# A two-helix minibinder against a DjlA N-terminal domain

A proline stood out at one end of the site, on a helix that also presented an arginine, a leucine and a methionine. It belonged to the target, a co-chaperone DjlA N-terminal domain-containing protein from Hyphomicrobiales.

Target sequence: MPSLGAQDALIHLMVAMAAADGGISDTELRGVGALLATAPVFAGFDLQRLPDVADRCREILASEDGLADLIAEIAGSVPVKLHETAYALAVEIAASDTRAGQPELRLLQMLRDDLDLDPLATAAIERSARVRYRKLCPPRTGCRGSISASVPRSAS

Starting binder, 65 residues: SISAREWVEQNRPILLENVARIIAHLKRAIEKEEREGGGQESEDFLSFARALLTMTEALYASFAQ

Backbone model:
Amino acid sequence: MPSLGAQDALIHLMVAMAAADGGISDTELRGVGALLATAPVFAGFDLQRLPDVADRCREILASEDGLADLIAEIAGSVPVKLHETAYALAVEIAASDTRAGQPELRLLQMLRDDLDLDPLATAAIERSARVRYRKLCPPRTGCRGSISASVPRSAS
Amino acid sequence: SISAREWVEQNRPILLENVARIIAHLKRAIEKEEREGGGQESEDFLSFARALLTMTEALYASFAQ
């Protein structure tokens, strides 16, 4: 079971990923909400605690190196056995509403390093996202690519 | 890997633009739900969306520094 600190840290992670991705659609909002409602790691999370979770995030971000401290809190608060779960949540947010962009790829790289993730595991997680979010043919942009194409390709 | 400070420095304009758009969308979604919603599902959504707004505004301030 994840600790209360782990669930809060995972929520902070998902918000940071949304900010890096630039997702501004209802899809991004629903993506975070859907993970809170259905992902087993959030089982038992009390929505009444969201104001406290948000206040903690604001406190951390107020420091001089606030974003670095936020990432360190995520790495420190999530048990090692759930580091891959944390990465999977981050990739899920990055894949849900695609904008080609360097900030989300860089944040995923920082997470792989800070969570000391096995490259085989990260490649599998990224491939899963690529196959789940592949589109037949987007009406406006054609079949050029998706967020999955922008996520690092490290699968063998 | 790059540091969080370098990440913000290299990407500040697009991060600020991205977060500003997220803030605007959250405010519109909250206003719509306050006007049209009701019941427990509506209250759960509002609690969630307001928390997201708080955290996203904190990120904006952090990126702007």
């Amino acid at each position: 079971m994840p600790s209360l600190g782990a669930q809060d840290a995972l929520i902070h992670l998902m918000v940071a990923m949304a900010a890096a991705d630039g997702g501004i659609s209802d899809t991004e909002l629903r993506g975070v909400g859907a993970l809170l409602a259905t992902a087993p790691v959030f089982a038992g999370f009390d929505l009444q605690r969201l104001p406290d979770v948000a206040d903690r995030c604001r406190e951390i971000l107020a420091s001089e190196d606030g974003l670095a401290d936020l990432i360190a809190e995520i790495a420190g608060s999530v048990p090692v056995k759930l580091h891959e779960t944390a990465y999977a949540l981050a990739v899920e947010i990055a894949a849900s509403d695609t904008r080609a962009g360097q900030p989300e790829l860089r944040l995923l790289q920082m997470l792989r390093d800070d969570l000391d993730l096995d490259p085989l595991a990260t490649a599998a997680i990224e491939r899963s996202a690529r196959v789940r979010y592949r589109k037949l043919c987007p009406p406006r942009t054609g079949c050029r690519g998706s967020i999955s194409a922008s996520v690092p390709r490290s699968a063998s | 890997s790059i540091s969080a400070r370098e990440w913000v420095e290299q990407n500040r304009p697009i991060l600020l633009e991205n977060v500003a758009r997220i803030i605007a969308h959250l405010k519109r979604a909250i206003e719509k739900e306050e006007r049209e919603g009701g019941g427990q599902e509506s209250e759960d959504f509002l609690s969630f969306a307001r928390a997201l707004l708080t955290m996203t505004e904190a990120l904006y301030a952090s990126f702007a520094q």

Structures and outcomes alike came from computation, and nothing was measured in a laboratory. The binder's first helix ran past that proline, P103, toward the target loop around G22, while its second helix lay along target residues including L29, L50 and L61. Each variant was compared with the working design, the best one so far.

## The start of the first helix and the L29 patch

The first edit, A4R, replaced a binder alanine that rested against the target's L67 and A68. With A4R in place, predicted binding rose. The arginine lay along target A68, I71 and A72 and formed a salt bridge with D114, suggesting that its long stem covered nonpolar surface while its tip reached an opposite charge. A4R was carried forward.

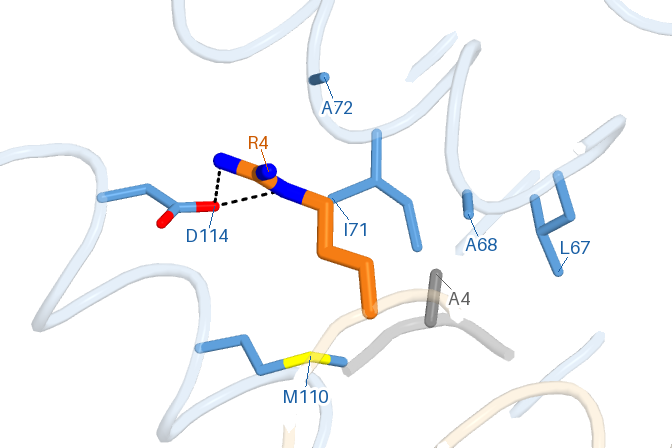
A4R is shown with the old side chain in gray, the new one in orange and target residues, including A68, I71, A72 and D114, in blue. Each close-up shows one of several predicted models, with close polar atoms joined by dashes; the text follows the consensus of the predictions, so the two can differ.

V19M and F48W changed a valine touching target A19 and a phenylalanine covering target L29, V32, G33 and L36. Against the working design, this variant was predicted to bind far more weakly. M19 still touched A19, while W48 gained target I11 and lost G33. Either larger side chain may have fitted poorly, but their effects could not be separated.

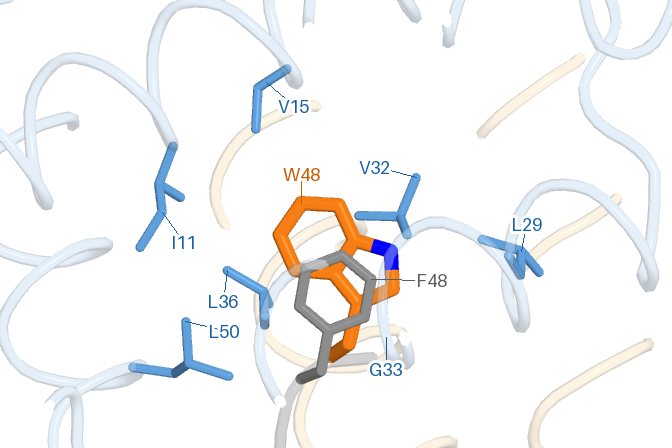
F48W is shown among target I11, L29, V32, G33 and L36.

R5D reversed a charge paired with target D65, and W7V shortened a tryptophan that touched target A20, L67, I71, P103, R106, L107 and M110 and hydrogen-bonded to the P103 backbone. Adding both was expected to make binding much weaker. The binder could no longer be placed reliably. Repulsion from D65, an emptied pocket or both could have been responsible.

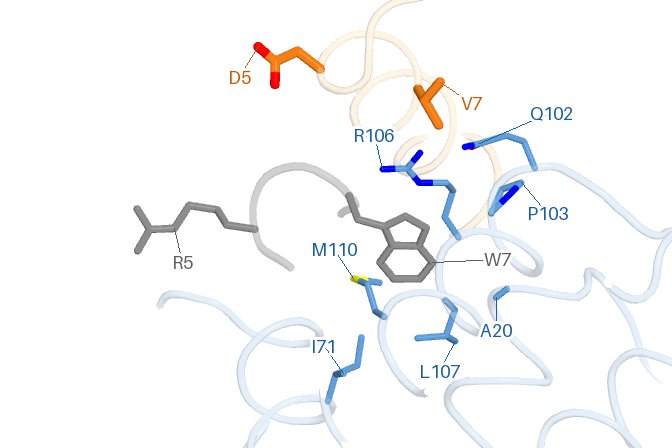
The W7V, R5D variant is overlaid on the earlier pose near target P103, R106 and M110.

## Contacts along both helices

N18L removed an asparagine that touched target G22 and hydrogen-bonded to the A19 backbone, while L59Y replaced a leucine against target L61 and L67. With these edits in place, predicted binding fell sharply. No dependable arrangement emerged. Leucine could not supply the side-chain hydrogen bond, and tyrosine may have crowded the target's leucines, but neither edit was tested alone.

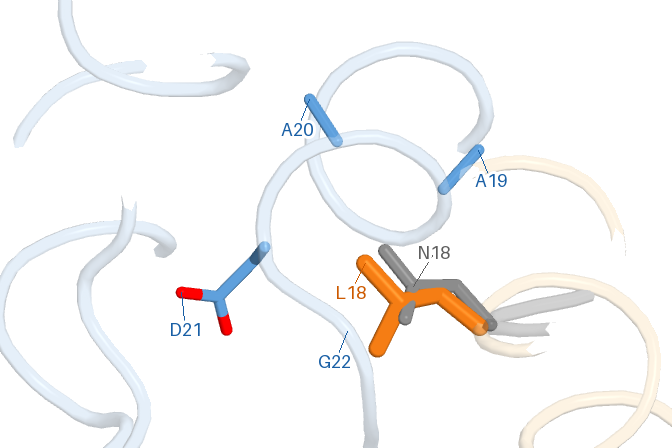
N18L is overlaid on the earlier pose beside target A19, A20, D21 and G22.

F48Y and L59F altered the binder's contacts with the target's L29 patch and its L61 and L67 pair, respectively. Compared with the working design, the variant bound far more weakly in the prediction. Its position on the target was uncertain. A hydroxyl on nonpolar surface at 48, or a rigid ring at 59, was a plausible cause.

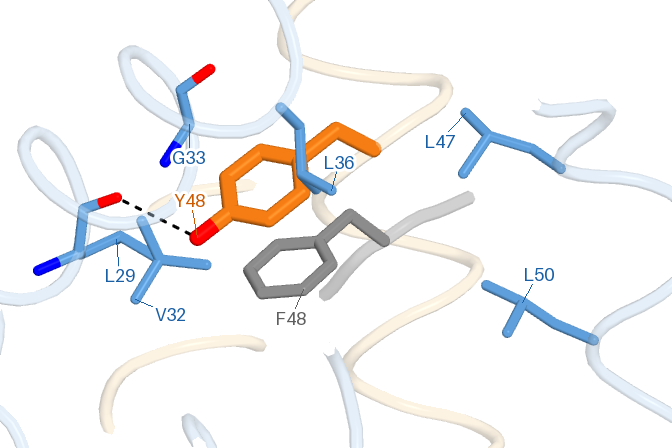
F48Y is shown with target L29, V32, G33 and L36.

W7R alone replaced the binder tryptophan lodged between target P103, L107 and M110. Adding it was expected to weaken binding greatly. The modelled complex was too uncertain to read for contacts. Arginine had ample length, but the largely nonpolar pocket probably suited a ring better than a charge, especially beside the target's own R106.

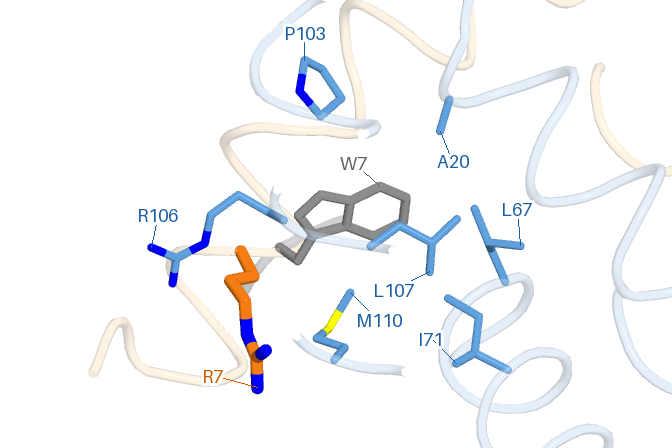
W7R is overlaid on the earlier pose among target P103, R106, L107 and M110.

L15A trimmed a binder leucine that only grazed target A19, A20 and L67. With alanine there, computed binding fell steeply. No reliable placement remained, and such light contacts did not explain so large a loss. The leucine may have filled space beneath the interface or supported the binder's own fold.

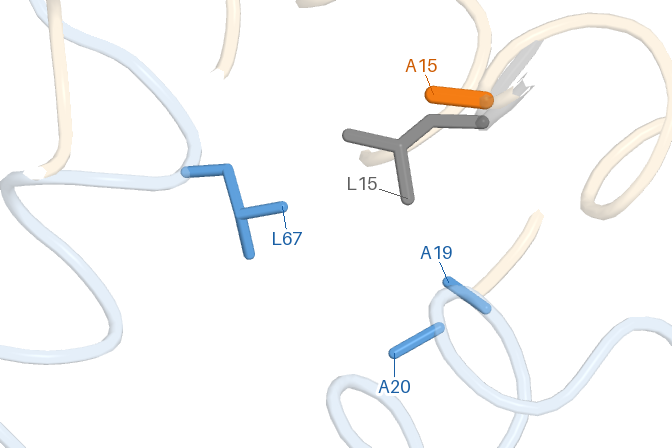
L15A is overlaid on the earlier pose near target A19, A20 and L67.

## The P103 pocket and the second helix

W7F and M48 came from a paired change, W7F with F48M, which altered the binder's rings in the target's P103 pocket and on its L29 patch. Set against the working design, this variant was predicted to bind more tightly. F7 kept most pocket contacts but lost target A20, L67 and the backbone hydrogen bond, while M48 touched the same residues as F48. Flexible methionine may have fitted more comfortably, although this variant alone could not assign credit. Both edits were kept.

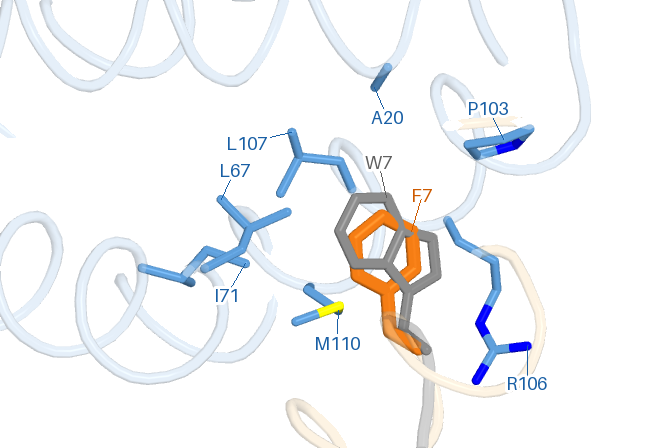
W7F is shown with target A20, L67, I71, P103 and M110.

L52R and F63L replaced a leucine that brushed target V15 and L29 and a phenylalanine resting on target L67. Adding the pair was expected to make binding far weaker. The binder had no trustworthy position. A charge facing nonpolar surface was one possible cause, and loss of the ring another.

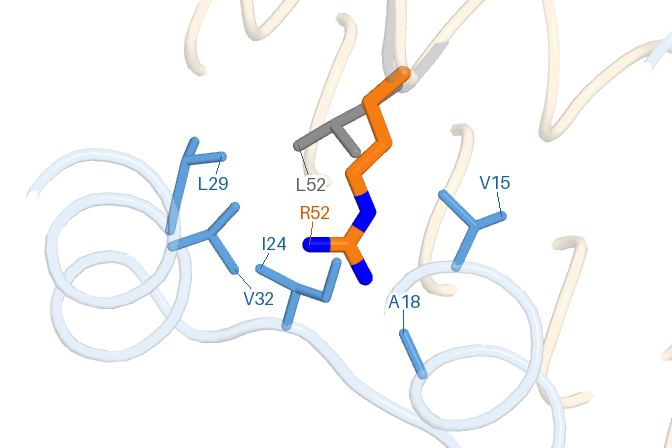
L52R is overlaid on the earlier pose near target V15, A18, I24 and L29.

L52R was then made alone, changing the same lightly engaged leucine. With this single edit, predicted binding again fell sharply. The complex was again uncertain, so the arginine was sufficient for the loss. It probably found neither room nor a charge partner near target V15 and L29.

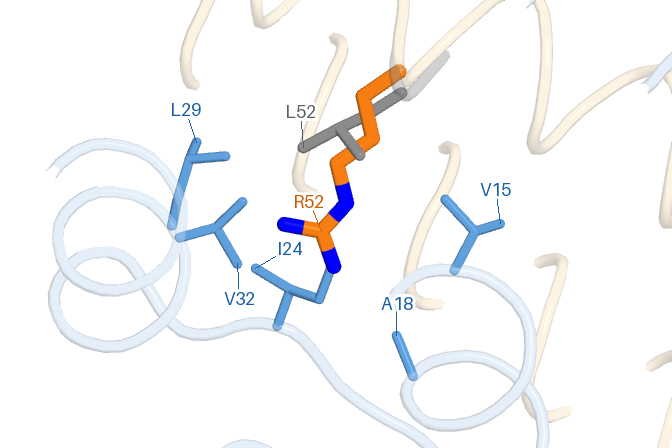
L52R alone is overlaid on the earlier pose beside target V15, L29 and V32.

F7W returned tryptophan to the position where phenylalanine touched target I71, P103, R106, L107 and M110. The variant and the working design were predicted to bind about equally. W7 regained target A20, L67 and the P103 hydrogen bond, while binder Q10 lost its hydrogen bond to target R106, perhaps an even trade. F7 stayed, and the tie pointed to F48M as the source of the earlier gain.

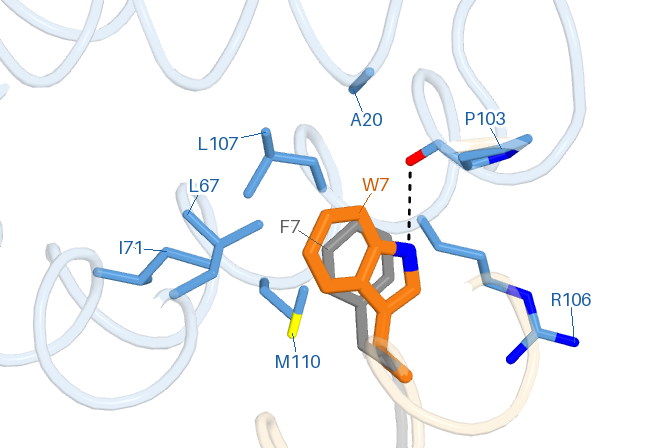
F7W is shown among target A20, L67, P103 and R106.

F7W was next combined with F63L, changing both the ring in the P103 pocket and the ring against target L67. Adding these edits was expected to make binding tighter. W7 recovered its former contacts, and L63 only skimmed L67. Binder S62 now touched target L61 and hydrogen-bonded to its backbone, while binder A58 lost L61 and Q10 lost its bond to R106. Since F7W alone had been neutral, F63L appeared to make the difference here, perhaps by letting the helix end settle closer. Both edits were carried forward.

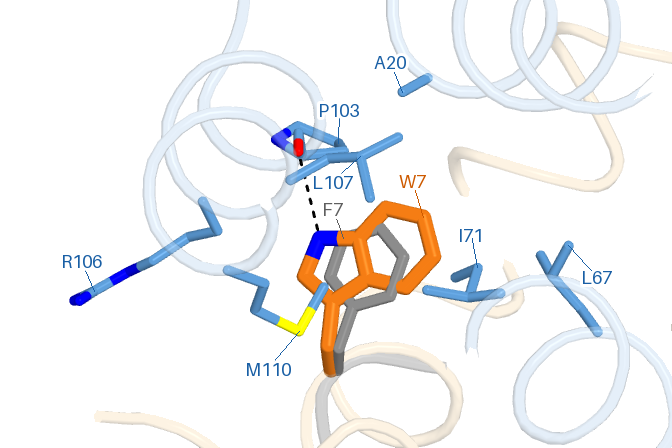
F7W is shown with target L67, I71, P103, L107 and M110.

## The G22 loop, the L50 surface and the pocket

N18S shortened the asparagine beside target A19 and G22, and A51V enlarged an alanine against target L50. With both in place, predicted binding fell. Yet S18 hydrogen-bonded to the target backbone at A19, G22 and G23, and V51 added target P51. The contacts did not explain the decline, although branched valine is generally less suited to a helix than alanine.

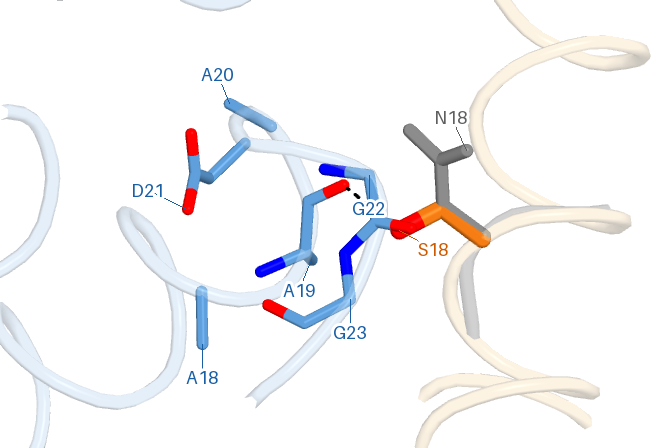
N18S is shown beside target A19, G22 and G23.

A51W put a much larger residue in place of the alanine on target L50. Relative to the working design, this variant was predicted to bind far more weakly. W51 reached target L50, P51 and A54, but binder T54 lost its contact with A54. The ring may have propped apart surfaces that alanine allowed to meet.

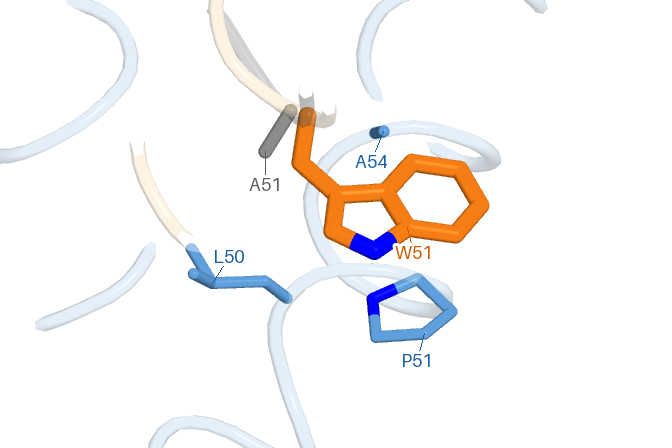
A51W is shown against target L50, P51 and A54.

W7F and N18R changed the pocket tryptophan and the asparagine bonded to the target's A19 backbone. Adding them was expected to weaken binding. F7 lost target A20, L67, L107 and the P103 hydrogen bond. R18 bonded to the target's A20 backbone instead and reached P103, while binder I22 lost target A18. Because phenylalanine had been tolerated before, arginine was the likelier cause, though it was not isolated.

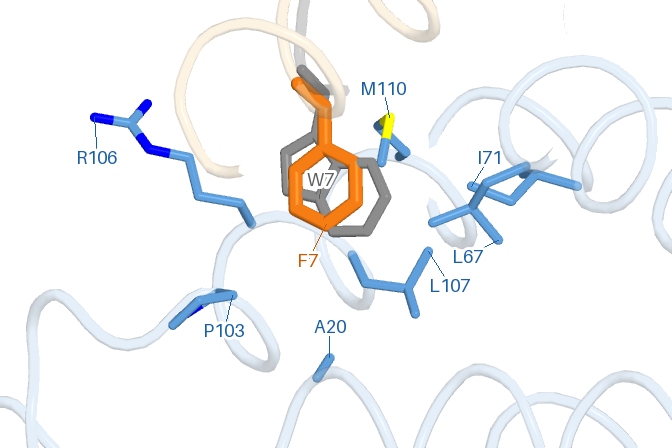
W7F is shown among target I71, P103, R106, L107 and M110.

W7Y and H25F replaced the same tryptophan and a histidine that touched target I24 and hydrogen-bonded to its backbone and to D26. With these edits in place, predicted binding stayed about level. Y7 kept the P103 hydrogen bond but lost target A20 and L67, while F25 lay against target I24, S25, D26 and L29. Broader packing may have offset the histidine's lost bonds. Neither edit was kept.

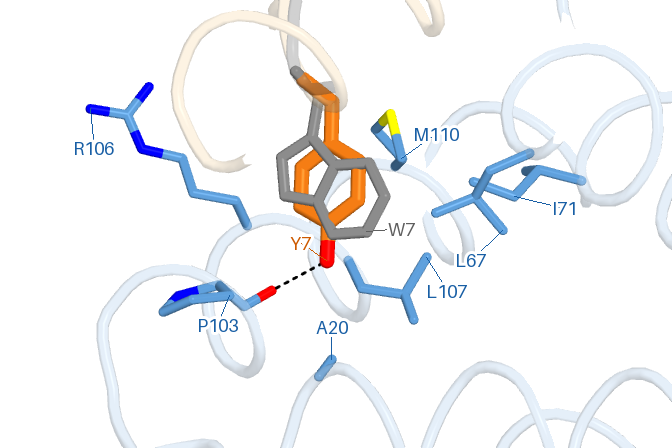
W7Y is shown with target I71, P103, R106 and M110.

## What the site asked of a binder

The best design carried A4R, F48M and F63L, with its original tryptophan at position 7. It was predicted to bind far better than the start, and its interface was modelled with confidence.

Final binder: SISRREWVEQNRPILLENVARIIAHLKRAIEKEEREGGGQESEDFLSMARALLTMTEALYASLAQ

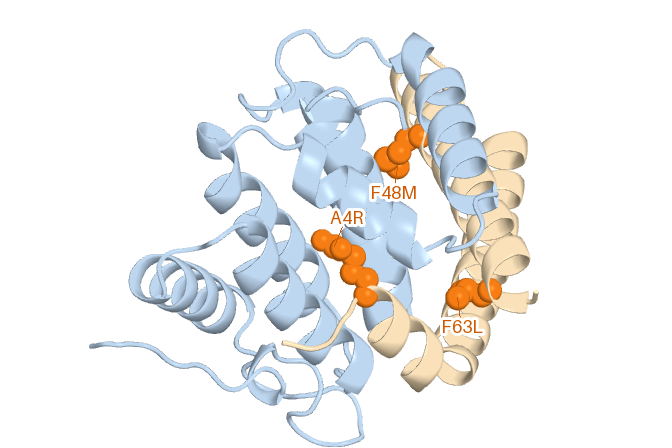
The whole final complex is shown with the target in pale blue, the binder in pale orange and side chains that differ from the start as orange spheres.

On the binder's first helix, the predictions favored arginine at 4, within reach of target D114, and an aromatic ring at 7 in the P103 pocket. Tryptophan and phenylalanine served about equally there, and tyrosine was tolerated alongside H25F. They also favored keeping leucine at 15 and, on the evidence of paired edits, asparagine at 18 against the target backbone.

On the second helix, they favored nonpolar side chains of modest size: methionine at 48 on the L29 patch, alanine at 51, and leucines at 52, 59 and 63. The clearest things to avoid were arginine at 7 or 52, alanine at 15 and tryptophan at 51. Larger rings at 48 and aromatics at 59 were also suspect, though tested only in pairs. Overall, the predictions rewarded close fit more consistently than added contacts.